# Walking through a binder interface on a Vibrionaceae prophage repressor

## The target and its site

The target is a putative prophage repressor from Vibrionaceae, and the chain used here may be only one domain of it. Repressors of this kind typically keep a dormant phage's genes switched off.

Target sequence: MKTIEEVRLLNARTLLARYKTLSEFANVLDRSATQISRVMGKNPTKTIGSKLARHIERCTSMQTGWLDLDHSRATNTVDQKEAYSPTTTPVREVPIISWVQASIFCCSEPQVIPANSEMIFCPTLGASERTFALRVVGDSMTNPYGRSYPEGTIIFVDPLKEASVGKRVLAKTIKGHTFKQLAENEYGEKYLKPLNPSYRPILEDGIEVCGVVIGSYNPE

The site combined a greasy patch with a polar rim. Val100, Ile104 and Phe105 lay on or near a helix, with Trp99, Gln101, Ser103 and Cys107 around them. Glu109, Val112, Pro114 and Asn116 followed in loops, while Lys172, Lys175, Gly176 and His177 formed another edge.

Everything below, structures and outcomes alike, was computed by a structure prediction model rather than measured, and real binding may differ.

## The starting interface

The binder was a 66-residue minibinder made of three helices.

Starting design: NEIDVEKMSTEELKRYMMELVKENEENEESIHLFSRLFSELKKRRGDDPESFKEFIDEIFEVLEEQ

The predicted pose of the binder on its target:
């Protein structure tokens, strides 16, 4: 029987193996290579505590608690016993970011998520590791007749999903970043459509889609 | 009518962006204004890439304090 510390070390080393170097993994974790070497290097002198374990899971897009489960028992065609989940991508915990962060991240900057970010489970299976959450601001996506995203709704945005007409997207326009539906007129020209009929469509060249909304959660 | 971000100096851009971050108001107007200011600052990144990185780090430090 393995201790929790031994299980965490084995799992952390499994994640480390995805990267070329310990330094690369440390950079992903927003930690120094020295700190990471001390907990999961060749001769660890420190154990992985609960706070660091949760942090590693968030940075590597693993399910909360993944580091604490003994995956070494999965030795056959049936996947990890603890989950005994049918081969689905784990439910991801994603950061809730601000619109300032979204503006910086979208389309150009490497995604750096503060370690103390508020986290929420993404209810949509298959969310990429780069998925993040935003709170809807304003009422341009509030629709009394059908699909609606009132102010305060949490939307889950996946930058790696391919955008297509009819999807809700986070997009950059000449006037700034916005949450709208991607639409196409009868001439094949793409535009951004608010779901609220009181708002006008955004018609401009060079609309840049930053990510596709793959789900939403409307908190109380 | 609207602020012409292209006419603002780089230091003015940074100051206004930091004011928006510190005010921490997320309404459509503030979001759009920040996005326009950032887009202009990013166009100028090549003039002083280290200063750009330092400013981004400053923004994240303020965000973490909130």
């Amino acid at each position: 029987m393995k201790t929790i510390e031994e299980v965490r070390l084995l799992n952390a080393r499994t994640l480390l193996a995805r990267y070329k170097t310990l330094s690369e993994f440390a950079n992903v974790l927003d930690r120094s290579a020295t700190q990471i070497s001390r907990v999961m290097g060749k001769n660890p002198t420190k154990t992985i505590g609960s706070k660091l374990a949760r942090h590693i899971e968030r940075c590597t897009s693993m399910q909360t608690g993944w580091l604490d489960l003994d995956h070494s028992r999965a030795t056959n065609t049936v996947d990890q016993k603890e989950a005994y989940s049918p081969t689905t991508t784990p439910v991801r915990e994603v950061p809730i970011i601000s619109w300032v962060q979204a503006s910086i991240f979208c389309c150009s900057e490497p995604q750096v998520i503060p370690a103390n970010s508020e986290m929420i489970f993404c209810p949509t299976l298959g969310a990429s590791e780069r998925t993040f959450a935003l709170r809807v601001v304003g009422d341009s996506m509030t629709n009394p007749y059908g699909r609606s995203y009132p102010e305060g709704t949490i939307i889950f945005v996946d930058p790696l999903k391919e955008a297509s007409v009819g999807k809700r997207v986070l997009a950059k326009t000449i006037k700034g970043h916005t949450f709208k539906q991607l639409a196409e007129n009868e001439y094949g020209e793409k535009y951004l459509k608010p779901l609220n009929p009181s708002y006008r469509p955004i018609l401009e060249d060079g609309i840049e889609v930053c990510g596709v909304v793959i789900g939403s959660y409307n908190p109380e | 009518n609207e602020i012409d971000v292209e006419k603002m100096s780089t230091e003015e851009l940074k100051r206004y962006m930091m004011e928006l971050v510190k005010e921490n108001e997320e309404n459509e107007e503030s979001i759009h204004l920040f996005s326009r200011l950032f887009s202009e600052l990013k166009k100028r990144r090549g003039d002083d890439p280290e200063s750009f990185k330092e400013f981004i780090d400053e923004i994240f430090e303020v965000l973490e304090e909130q």

In its predicted complex, the binder's Phe34, Phe38, Ile59 and Phe60 covered the target's Ile104. Glu26, in the loop before helix 2, met Ser98 and Trp99. Ser35 hydrogen-bonded to His177, Arg45 paired with Glu109, and Glu64 rested on Pro114. This design was the first baseline.

## Helix 2 and the loop before it

The first variant carried Ser39→Thr and Glu65→Gln. Against the target, it was predicted to perform about on par with the baseline, which was kept. Ser39, on helix 2, had hydrogen-bonded to the target's Lys172; Thr39 only grazed it. Residue 65 had no steady target contact before or after. The lost hydrogen bond was probably worth little here.

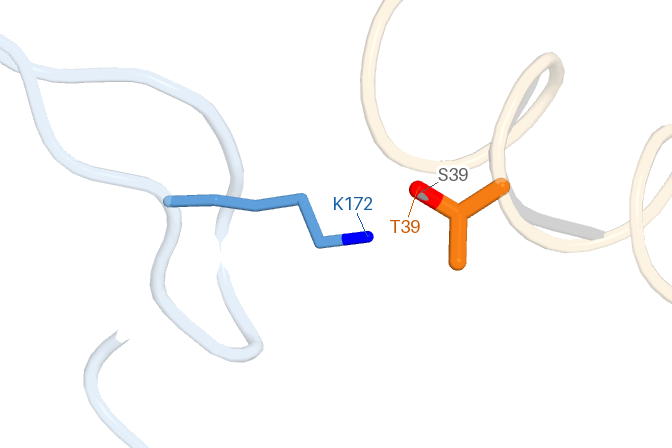
Ser39→Thr beside the target's Lys172, with the old side chain in gray, the new one in orange and the target in blue. The close-ups each come from a single predicted structure, whose polar contacts are dashed; some don't hold up in repeat predictions, and the text doesn't count them.

The next variant carried Asn27→Leu and His32→Tyr. With both made, the binder was expected to bind the target much worse, so neither was kept. Asn27 had brushed Val137, and His32 had packed against Gly176. The model could not place the new side chains reliably, so the contacts do not explain the result.

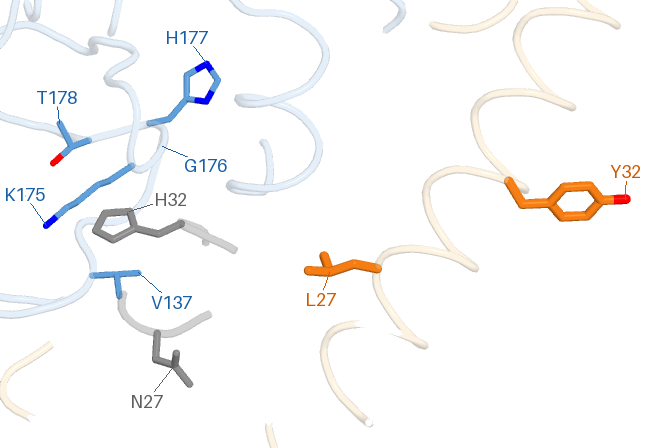
Asn27→Leu and His32→Tyr, laid onto the earlier design's pose, near the target's Val137, Lys175, Gly176, His177 and Thr178.

Glu26→Tyr and Lys42→Gly came next. Relative to the baseline, they made the predicted interaction weaker, and the baseline stood. Glu26 had packed on Ser98 and Trp99 and hydrogen-bonded to Trp99's backbone; Tyr26 lost that bond and packed on Ser98 and Val100. Lys42 had lightly touched Cys107, Ser108 and Glu109, whereas Gly42 touched nothing steadily. Phe60 gained Val112. Losing polar side chains at both positions may have cost more than that gain returned.

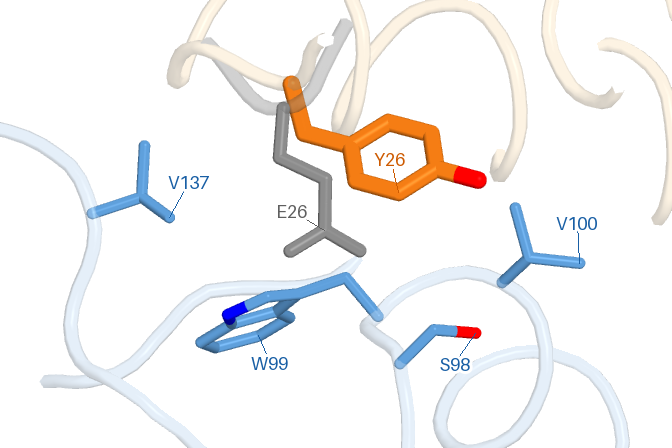
Glu26→Tyr near the target's Ser98, Trp99, Val100 and Val137.

## Helix 3 and its greasy face

The following variant joined Tyr16→Glu, on helix 1, with Leu63→Ile, on helix 3. The binder–target complex showed improved predicted binding, and both mutations entered the baseline. Residue 16 had no steady target contact either way, and residue 63 packed on Gln101 before and after. Phe60 gained Val112, but it had done so in the weaker variant just before, so the contacts leave the improvement largely unexplained.

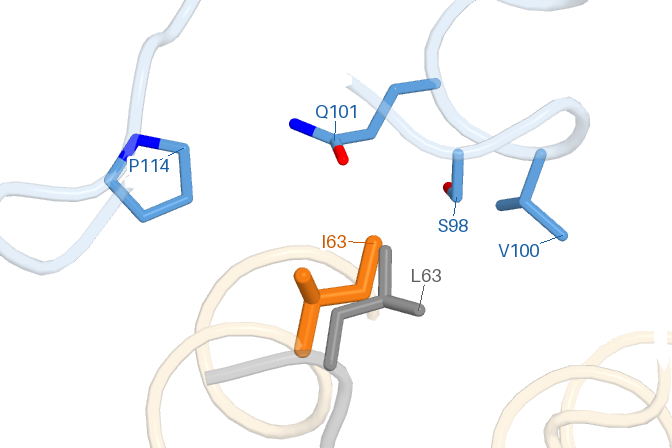
Leu63→Ile near the target's Ser98, Val100, Gln101 and Pro114.

In this new baseline, Lys42 hydrogen-bonded to Cys107's backbone and formed a salt bridge with Glu109, and Glu64's own backbone hydrogen-bonded to Asn116.

Arg36→Glu and Phe60→Asn were then tried. Against the target, this variant was predicted to perform far worse than the baseline, which was retained. Arg36 had packed on Lys175, and Phe60 on Gln101, Ile104, Phe105 and Val112. Neither replacement was placed confidently. A small polar Asn probably suits that greasy pocket poorly, though Arg36→Glu may have contributed.

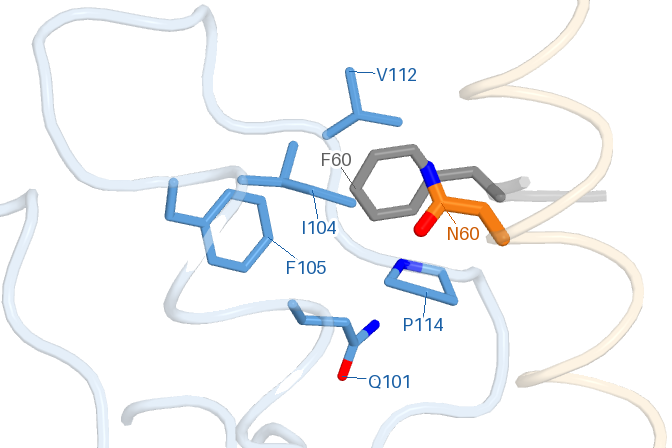
Phe60→Asn near the target's Gln101, Ile104, Phe105, Val112 and Pro114.

Next came Lys42→Met and Phe60→Trp. With these made, the binder was expected to bind the target much worse, and they were dropped. Met42 still packed on Cys107 but lost the hydrogen bond and the salt bridge. Trp60 kept Gln101, Ile104 and Phe105, exchanging Val112 for Gln111 and Pro114. Arg45's salt bridge with Glu109 and Glu64's backbone bond to Asn116 also vanished. Uncharged Met could not answer Glu109's charge, a likely part of the cost.

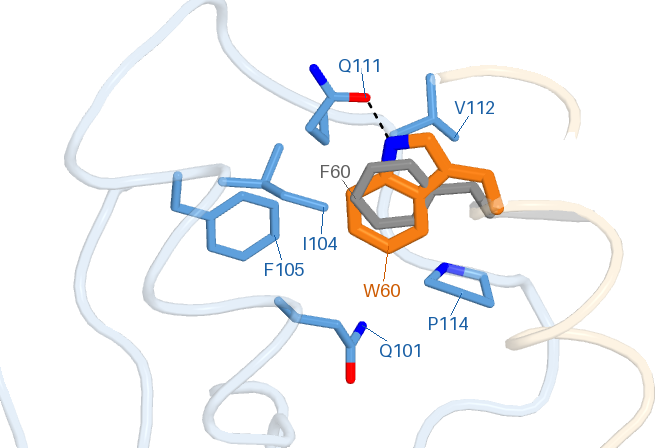
Phe60→Trp near the target's Gln101, Ile104, Phe105, Gln111, Val112 and Pro114.

## Helix 2's polar edge and Glu64

Ser35→Glu and Glu64→Lys followed. Relative to the baseline, they made the predicted interaction much weaker, and were set aside. Ser35 had packed on Gly176 and His177 and hydrogen-bonded to His177, including its backbone. Glu35 kept the packing and bonded to His177 and Ser103, but lost the backbone bond. Lys64 kept its backbone bond to Asn116 but not the packing on Pro114. Phe34, Arg36 and Lys42 each lost a contact too. The larger, charged Glu35 may have disturbed its surroundings.

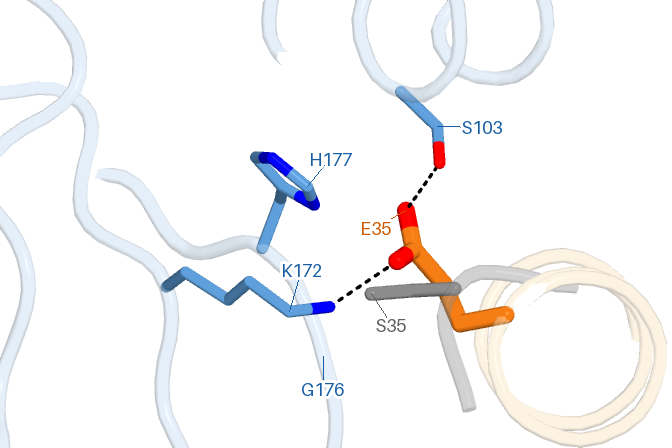
Ser35→Glu near the target's Ser103, Lys172, Gly176 and His177.

The next variant carried Arg36→Tyr and Glu64→Ser. The complex showed severely impaired predicted binding, leaving the baseline unchanged. Tyr36 gave up Lys175 for a faint touch on Ile174. Ser64 only skimmed Pro114 and Asn116, perhaps because its side chain is so short. Ile63 gained Val100, which evidently did not compensate.

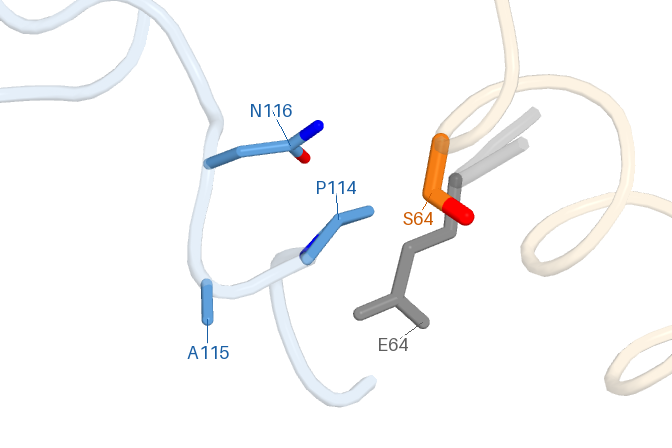
Glu64→Ser near the target's Pro114, Ala115 and Asn116.

Phe38→Ile was paired with Glu64→Trp. Against the target, this variant was predicted to perform worse than the baseline, which remained in place. Phe38 had packed on Ile104 and Cys107; Ile38 made only slight contact with Ser103. Trp64 still packed on Pro114 but lost the backbone bond to Asn116. The smaller, non-aromatic Ile38 probably covered less of the greasy patch.

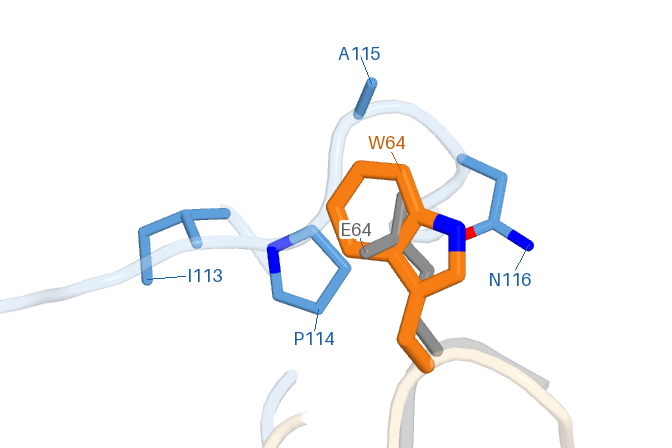
Glu64→Trp near the target's Ile113, Pro114, Ala115 and Asn116.

Glu2→Asp and Glu64→Asp were tried together. With both made, the binder was expected to bind the target worse, and neither was carried forward. Glu2 had lightly touched Lys175, and Asp2 lost even that. Asp64 kept Pro114 but not the backbone bond to Asn116. Asp has Glu's charge on a shorter side chain, so charge alone was apparently not enough.

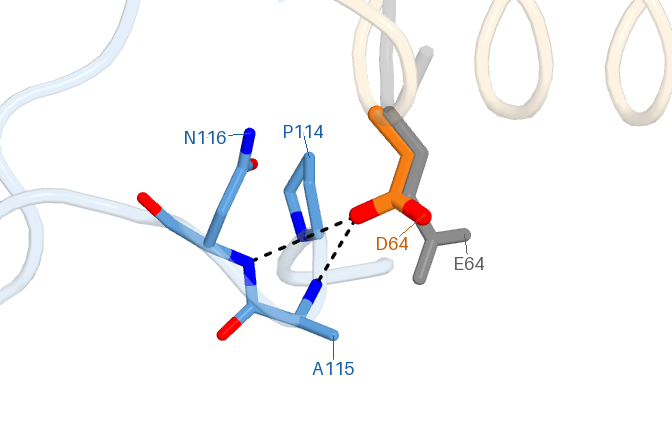
Glu64→Asp near the target's Pro114, Ala115 and Asn116.

Arg36→Gln then came with Glu64→Tyr. Relative to the baseline, they made the predicted interaction weaker, so the baseline held. Locally the contacts looked good: Gln36 packed on Lys175 and hydrogen-bonded to its backbone, while Tyr64 packed on Val112 and Pro114 and kept the backbone bond to Asn116. But Lys42 lost its salt bridge with Glu109, Phe52 its packing on Glu109, and Phe60 its packing on Gln101. Those distant losses may have outweighed the local gains.

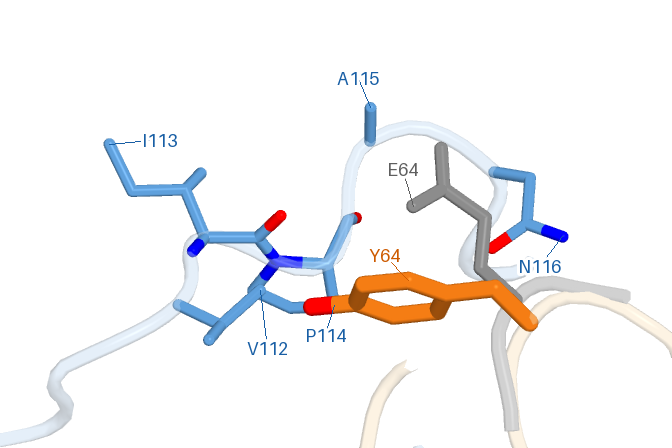
Glu64→Tyr near the target's Val112, Ile113, Pro114, Ala115 and Asn116.

Ser35→Arg and Lys42→Asp followed. The complex showed severely impaired predicted binding, and both were discarded. Neither new side chain was placed with confidence, so Ser35's bonds to His177 and Lys42's contacts with Cys107 and Glu109 could no longer be relied on. Asp42 would put a negative charge near negative Glu109, a plausible source of repulsion.

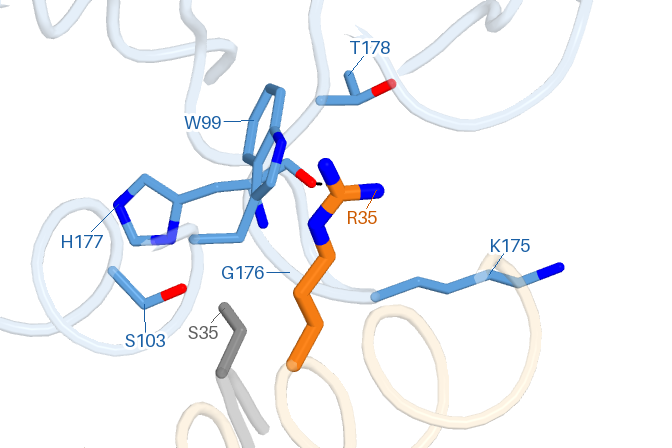
Ser35→Arg near the target's Trp99, Ser103, Lys175, Gly176, His177 and Thr178.

## Between Cys107 and Lys172

Here Ser39→Thr returned, now with Lys42→His. Against the target, this variant was predicted to perform better than the baseline, and both mutations were carried forward. Thr39 only grazed Cys107, Lys172 and His177. His42 kept the hydrogen bond to Cys107's backbone, packed on Cys107 and Glu109, and replaced the salt bridge to Glu109 with a hydrogen bond. Arg45's salt bridge disappeared. His42, both polar and aromatic, may suit this spot, although the pair was not separated.

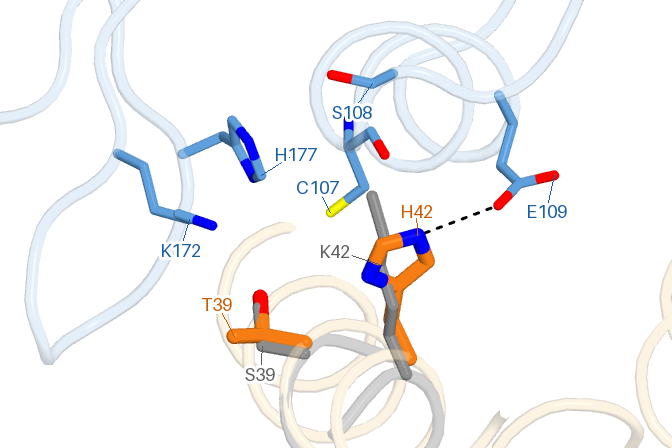
Ser39→Thr and Lys42→His near the target's Cys107, Ser108, Glu109, Lys172 and His177.

## The loop and helix 3 revisited

Glu26→Arg and Ile63→Asn were made next. With them, the binder was expected to bind the target much worse, and the baseline was kept. Glu26 had held Ser98 and Trp99, and Ile63 had packed on Gln101; neither replacement had a reliable position. Arg26 reversed the charge and Asn63 swapped a greasy side chain for a polar one, and either change could have hurt.

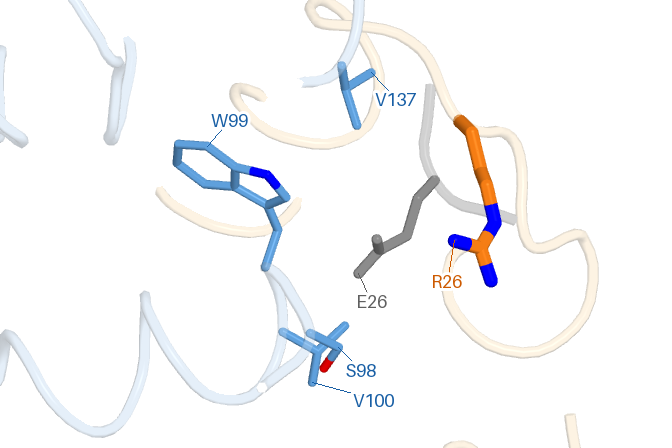
Glu26→Arg near the target's Ser98, Trp99, Val100 and Val137.

The last variant carried Ser30→Thr and Phe52→Tyr. Relative to the baseline, they made the predicted interaction neither clearly stronger nor weaker, so they were not adopted. Residue 30 had no steady contact either way. Tyr52 lost Phe52's packing on Glu109, and His42 lost its contacts there too. Glu26 gained a hydrogen bond to Val100's backbone, and Phe38 packed on Ser103. Gains and losses may have roughly cancelled.

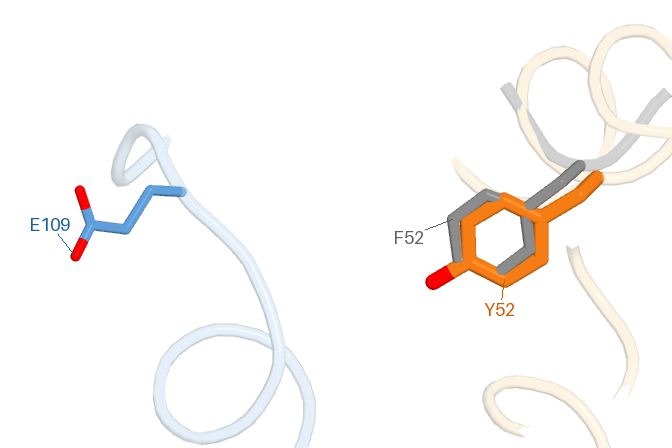
Phe52→Tyr near the target's Glu109.

## The final design

The best design was therefore the baseline carrying Tyr16→Glu, Ser39→Thr, Lys42→His and Leu63→Ile. It was predicted to bind far better than the starting design, with a confidently modelled interface.

Final design: NEIDVEKMSTEELKREMMELVKENEENEESIHLFSRLFTELHKRRGDDPESFKEFIDEIFEVIEEQ

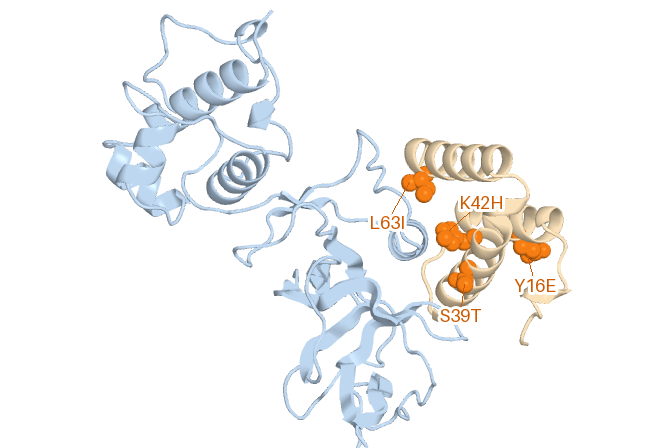
The whole final complex, with the target in pale blue, the binder in pale orange and the side chains that differ from the start as orange spheres.

## What this target wants from a binder

The predictions favor a greasy core with well-matched polar contacts around it. Phe60 belongs against Gln101, Ile104, Phe105 and Val112: both Asn and the larger Trp accompanied large losses. Phe34 and Phe38 extend that core, and Phe38→Ile appeared in a weaker variant. At position 63, a greasy Leu or Ile is favored over Asn.

Around the core, the predictions favor Glu26 at Trp99, small Ser35 at His177, Arg36 at Lys175, and Glu64 at Pro114 and Asn116. Every replacement tried at these positions sat in a weaker variant, but always alongside another mutation, so the individual blame is unsettled. Position 42 seems to want a side chain that can bond to both Cys107's backbone and Glu109: His came with an improvement, while Gly, Met and Asp came with losses. Position 39 tolerated Thr.

What to avoid, on this evidence, is a negative charge facing Glu109, a small polar residue in the greasy core, or bulk where Ser35 sits. A new local contact is also no guarantee, since several weaker variants gained one while losing others elsewhere.